The target is a phosphatidylethanolamine-binding protein from Asteraceae.

Target sequence: MNAIAYLDALRNALKDVMEPFIPTIPMAVYFGADALINSCELKTFVVQNAPRVVIGGQPNELYTLVMIDPDVPNPNAPHLSQLVSWIVTNIPGGASCAQGTEIVPYVGPNPQIGVHRYILFLYQQQARLDDIDAIESRFHFNVEGFANMHNMGKPVGLSYFNVRRQANGRNANA

Starting minibinder sequence: MKELLEQILKNITGLEDYAKREEKEPADAVESGKTSKAQDRKNDSALARIITMKFTLFGMRMVTSELLEEEN

Backbone model:
Amino acid sequence: MNAIAYLDALRNALKDVMEPFIPTIPMAVYFGADALINSCELKTFVVQNAPRVVIGGQPNELYTLVMIDPDVPNPNAPHLSQLVSWIVTNIPGGASCAQGTEIVPYVGPNPQIGVHRYILFLYQQQARLDDIDAIESRFHFNVEGFANMHNMGKPVGLSYFNVRRQANGRNANA
Amino acid sequence: MKELLEQILKNITGLEDYAKREEKEPADAVESGKTSKAQDRKNDSALARIITMKFTLFGMRMVTSELLEEEN
């Protein structure tokens, strides 16, 4: 893959969400033992439980992970965008999200209409975050607003995947 | 210059393959659910080092591929 194709993929993933950026902190997302490959379409049963997320960076640094769906309820008319699916704060660099504080519990992707993007953002914290107000609603979430409120600036890491509406809520029976 | 850039890409590919092989054991161990919290932290730390290597190699590949394209 060349740099132009890479940048185009980033632009498409972040369309209507934020300006494209180049990640500087590596992030790996494991649903089961398999590492997530960006742009892949995953089945709902694969993503039904929270993934293991491992990040780079240094042990004395702290990070916030935010997962959103910008395509709710319908990617052609996303009136409820963004849906926040997961927030974990205080993740040390060089560790997994299991070391952090879950402030918005994971809700597995289950789109009702079309194909939805699911984007995991990684933000570097300026200090430990211990007094975060409860979120009143998962809908109409503004990830950039949340990051700016907590002085985290633009994201430093990115992973993303797609989930399609499942007509009967199951995969192949065989 | 072209030959040098092609050799660098081959070396990057070899290191990417090594990192992929080294990732499997700690990822499988964590997924097993049979490891202690201390072992999970060690396996996560190993994964963090491996993904950092993969990230660095990806950046090197992007630069090297761009330079090679300019030579063509």

All structures and binding effects here are computed predictions, and none is measured.

Q: Is the binder swap M62I, in helix 2, predicted to weaken binding?

A: No, it is predicted to strengthen it. M62 rests against only the target's N2, whereas I62 also meets M1, A3 and Y6, and binder E69 gains a hydrogen bond to N2. The branched side chain may fit the target's N-terminus more snugly. This variant becomes the parent sequence, on which the next swaps are made.

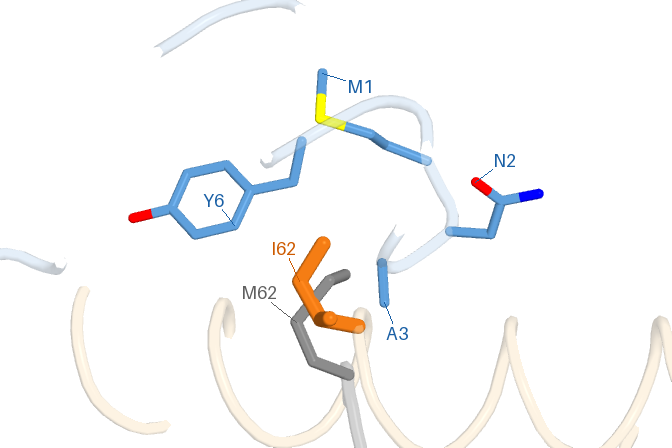
M62I beside target M1, N2, A3 and Y6, with the old side chain gray, the new one orange and target residues blue. Each close-up shows one of several predicted models, with close polar atoms joined by dashes; a bond that most other predictions lack is treated as absent in the text.

Q: Is the D44W variant, altered in helix 2, a weaker or stronger partner for the target?

A: Far weaker, it appears from the prediction. D44 forms a salt bridge with target R52 and a hydrogen bond to S96. With tryptophan, the binder sits differently, placing W44 against target L7, L10, F21 and I22. The small, charged side chain probably helps fix the binder's position.

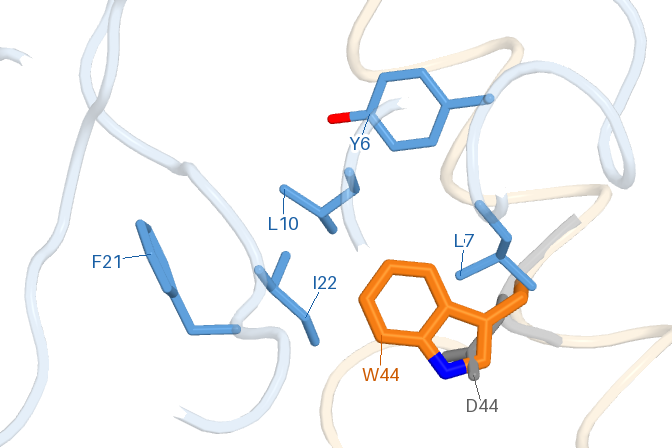
D44W with target Y6, L7, L10, F21 and I22, the old binder overlaid on the new pose.

Q: Does a variant with I51W and K54Y, both in helix 2, outperform the parent sequence at binding?

A: No, it is predicted to underperform badly, and it cannot be placed reliably on the target. I51 nestles among target P26, M27, A28, V54 and I55, while K54 makes no lasting contact. Crowding by W51 is plausible, but this round cannot separate the swaps.

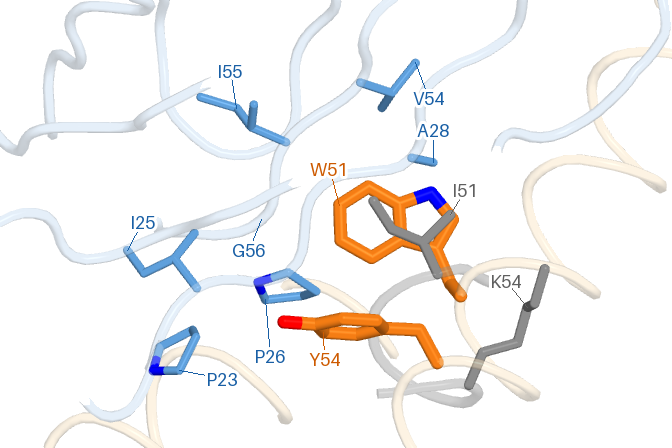
I51W and K54Y with target P23, I25, P26, A28, V54, I55 and G56.

Q: If V30D were made in helix 1, would the binder lose grip on the target?

A: Yes, its modelled grip would loosen. V30 leans on target R52, but D30 finds no steady partner, despite its complementary charge. Binder E31 also loses target G32 and A33, and I62 loses target Y6. Nonpolar contact with the arginine seems to matter more here than charge.

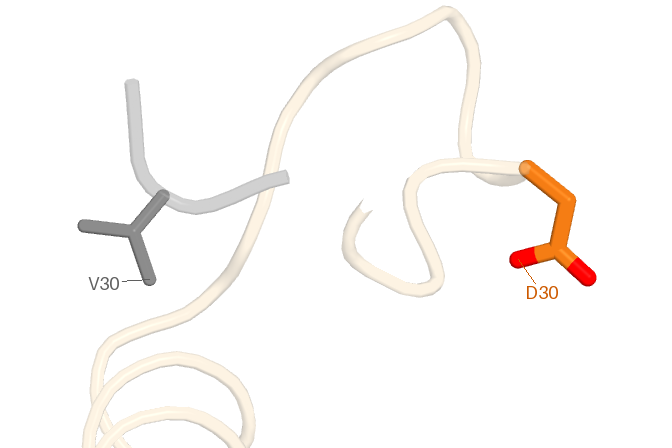
V30D, with the old binder overlaid on the new pose.

Q: Does binding get worse or better with I51L, in helix 2?

A: Worse, the prediction suggests. Leucine keeps the same target neighbours, but binder F55 loses target P23, and E69 loses its hydrogen bond to target N2. Isoleucine's shape may seat the helix better against the target's strands.

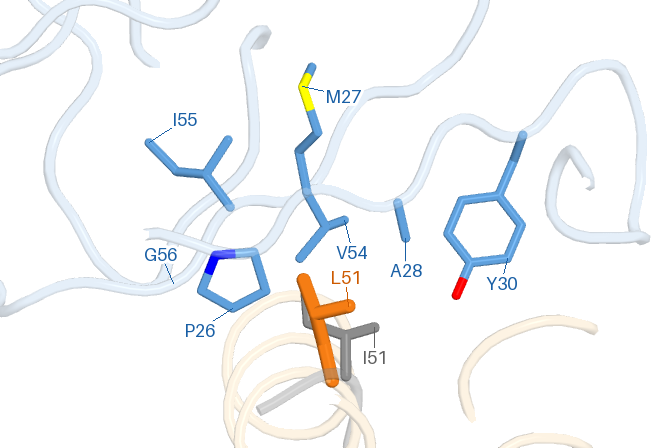
I51L with target P26, M27, A28, Y30, V54, I55 and G56.

Q: How does R41E, in helix 2, fare compared with the parent sequence?

A: It fares about equally in predicted binding. Either side chain lies against the target's uncharged Q99, which may explain why reversing the charge matters little. The parent sequence keeps R41.

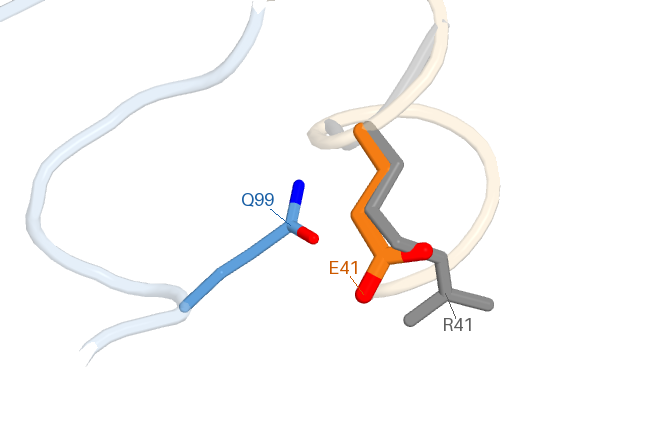
R41E beside target Q99.

Q: Does F55K, in helix 2, weaken binding?

A: Yes, predicted binding falls sharply. F55 covers target P23, T24 and P26. Lysine still reaches T24 and P26 and hydrogen-bonds to the P23 backbone, but binder I62 loses target M1 and Y6. The loop's prolines probably suit an aromatic face better than a flexible, charged chain.

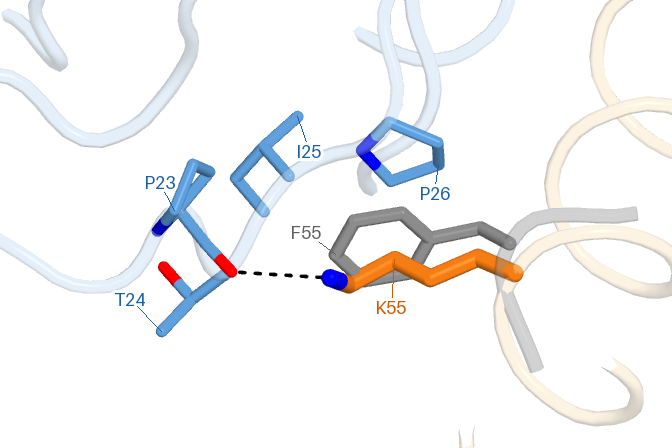
F55K with target P23, T24, I25 and P26.

Q: Does A27F, in helix 1, make the binder a weaker or stronger partner?

A: Weaker, as modelled. A27 touches target Y30, and F27 adds A33 and R52, including a backbone hydrogen bond to R52. However, binder E31 trades target G32 and A33 for a salt bridge with R52, and binder L47 loses Y30. The ring may win its contacts by disrupting its neighbours' packing.

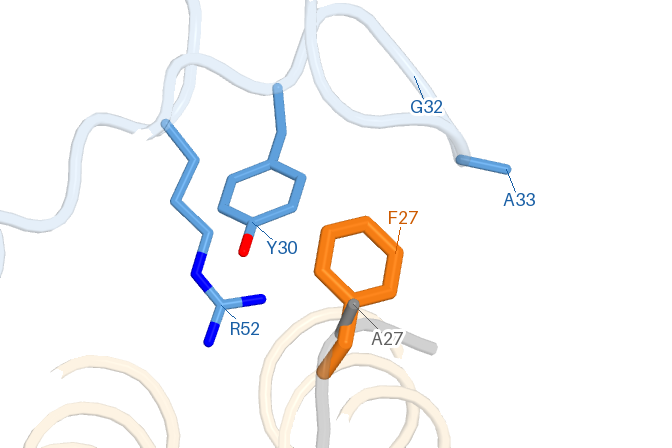
A27F with target Y30, G32, A33 and R52.

Q: Does the E66W variant, changed near the end of helix 2, outperform the parent sequence?

A: No, they are predicted to perform alike. E66 only grazes target N2, A3 and I4, and W66 holds no steady contact. Binder I62 loses target M1 and E69 loses its hydrogen bond, at no evident cost. The swap is not kept.

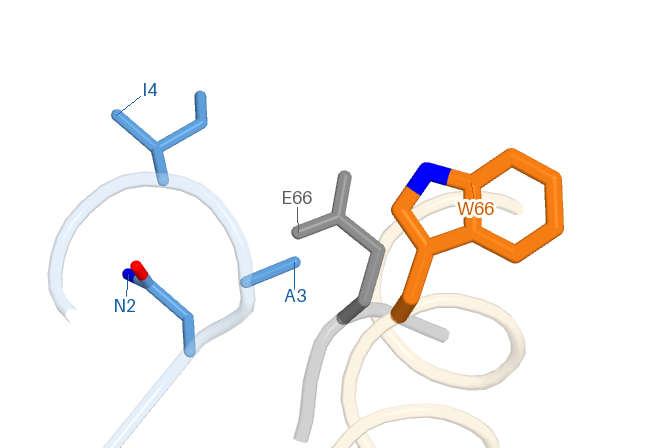
E66W with target N2, A3 and I4.

Q: If the V30W variant were made, would it lose grip on the target?

A: No, its computed grip stays about the same. Tryptophan preserves valine's contact with target R52 and adds G32, so this spot seems to tolerate extra bulk without rewarding it. V30 stays.

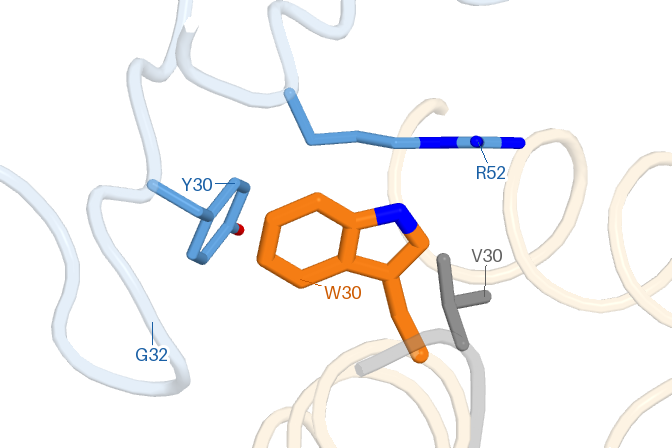
V30W with target Y30, G32 and R52.

Q: Can you tell whether binding gets worse or better with E69M, near the binder's C-terminus?

A: Most likely neither, by the prediction. E69 touches and hydrogen-bonds to target N2, and methionine gives up both interactions. The bond may be worth little because water can replace it. E69 is retained.

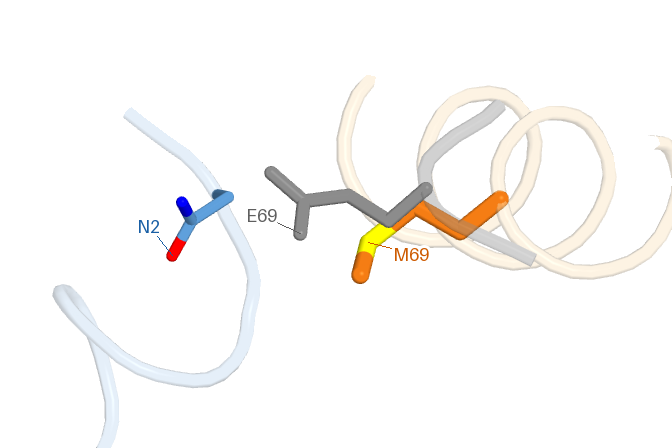
E69M beside target N2.

Q: How does D28E, in helix 1, fare against the target compared with the parent sequence?

A: It fares better in predicted binding. Glutamate keeps the charge and adds length, yet both residues merely brush target A33, so the contacts do not explain the gain. D28E joins M62I in the parent sequence.

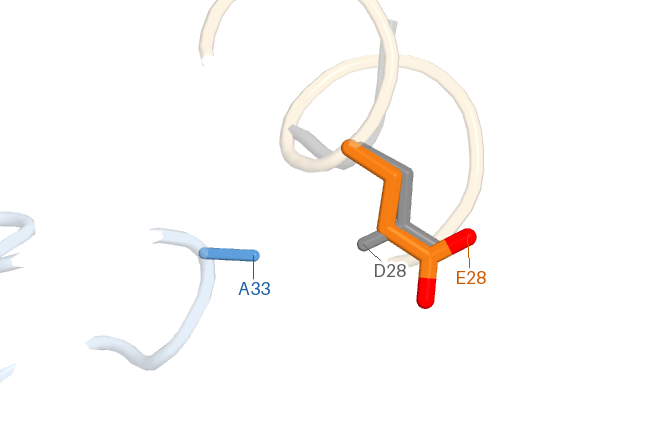
D28E beside target A33.

Q: Does the binder swap V30A weaken binding?

A: Yes, it is predicted to. Alanine still touches target R52, though binder I62 loses target N2. Together with the aspartate and tryptophan rounds, this suggests that position 30 needs a nonpolar side chain at least as large as valine.

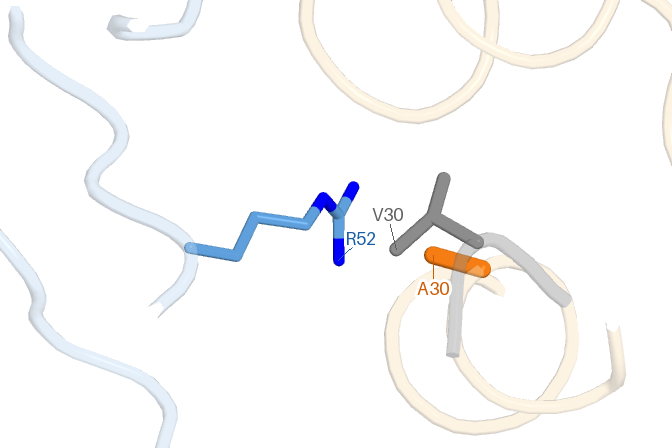
V30A beside target R52.

Q: With S45A and E66T together in helix 2, is the binder a weaker or stronger partner?

A: Stronger, according to the prediction. Position 45 only skims target G94, before and after. T66 hydrogen-bonds to the backbone of target A3, which the parent's E66 just grazes, and binder F55 gains target I25. Alanine's preference for helices or threonine's bond could contribute, but neither swap is tested alone. Both are carried forward.

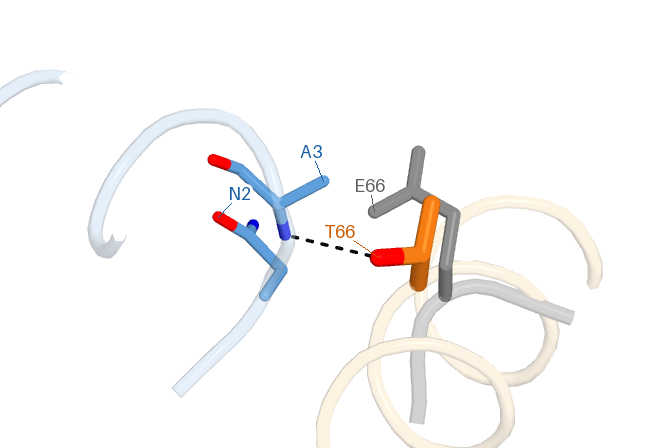
E66T with target N2 and A3.

Q: Does the S65E variant, altered in helix 2, outperform this parent sequence?

A: No, their computed binding is alike. S65 scarcely reaches target M1 and N2, whereas the longer glutamate lies against M1 and hydrogen-bonds to its backbone. Binder F55 loses target I25, perhaps offsetting that gain. S65 stays.

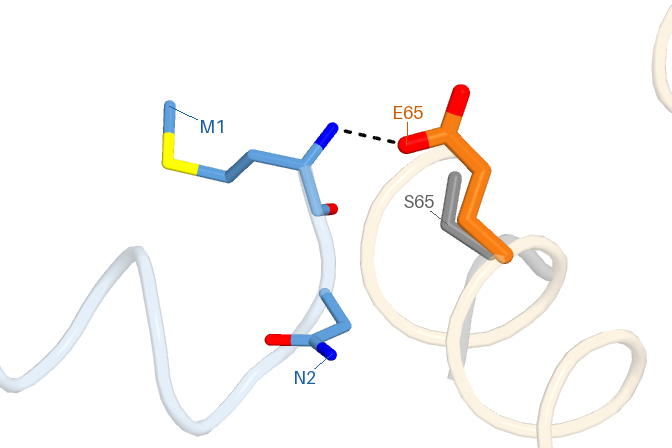
S65E with target M1 and N2.

The best design overall carries D28E, S45A, M62I and E66T. It is predicted to bind far better than the start, with a confidently modelled interface.

Final sequence: MKELLEQILKNITGLEDYAKREEKEPAEAVESGKTSKAQDRKNDAALARIITMKFTLFGMRIVTSTLLEEEN

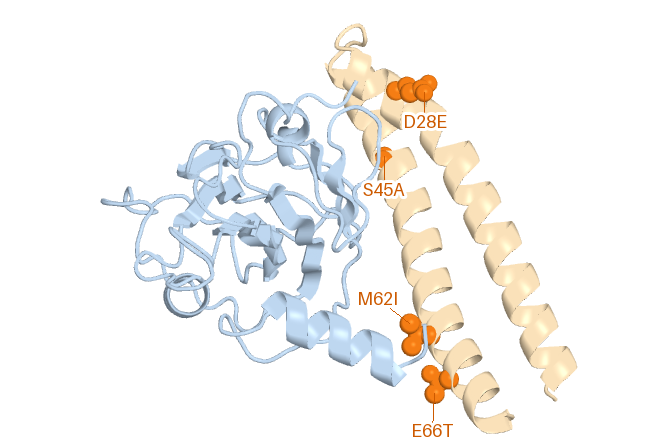
The final complex, with the target pale blue, the binder pale orange and side chains that differ from the start as orange spheres.

For this target, the predictions favor a binder whose helix 2 carries well-fitted nonpolar side chains: isoleucine at 51 against the target's strands, an aromatic ring at 55 on the target's P23 to P26 loop, and isoleucine at 62 against its N-terminus. They also favor aspartate at 44, paired with target R52 and S96. On helix 1, they prefer a small residue at 27 beside target Y30, and valine or a larger nonpolar residue at 30 against target R52. Binder E28 is favored for unclear reasons, and A45 and T66 as a pair.

Binder positions 41, 65 and 69 tolerate the swaps tried. The changes to avoid, by these predictions, are bulk at 27, a tiny or acidic residue at 30, tryptophan at 44, lysine at 55, and even the modest reshaping of I51 into leucine.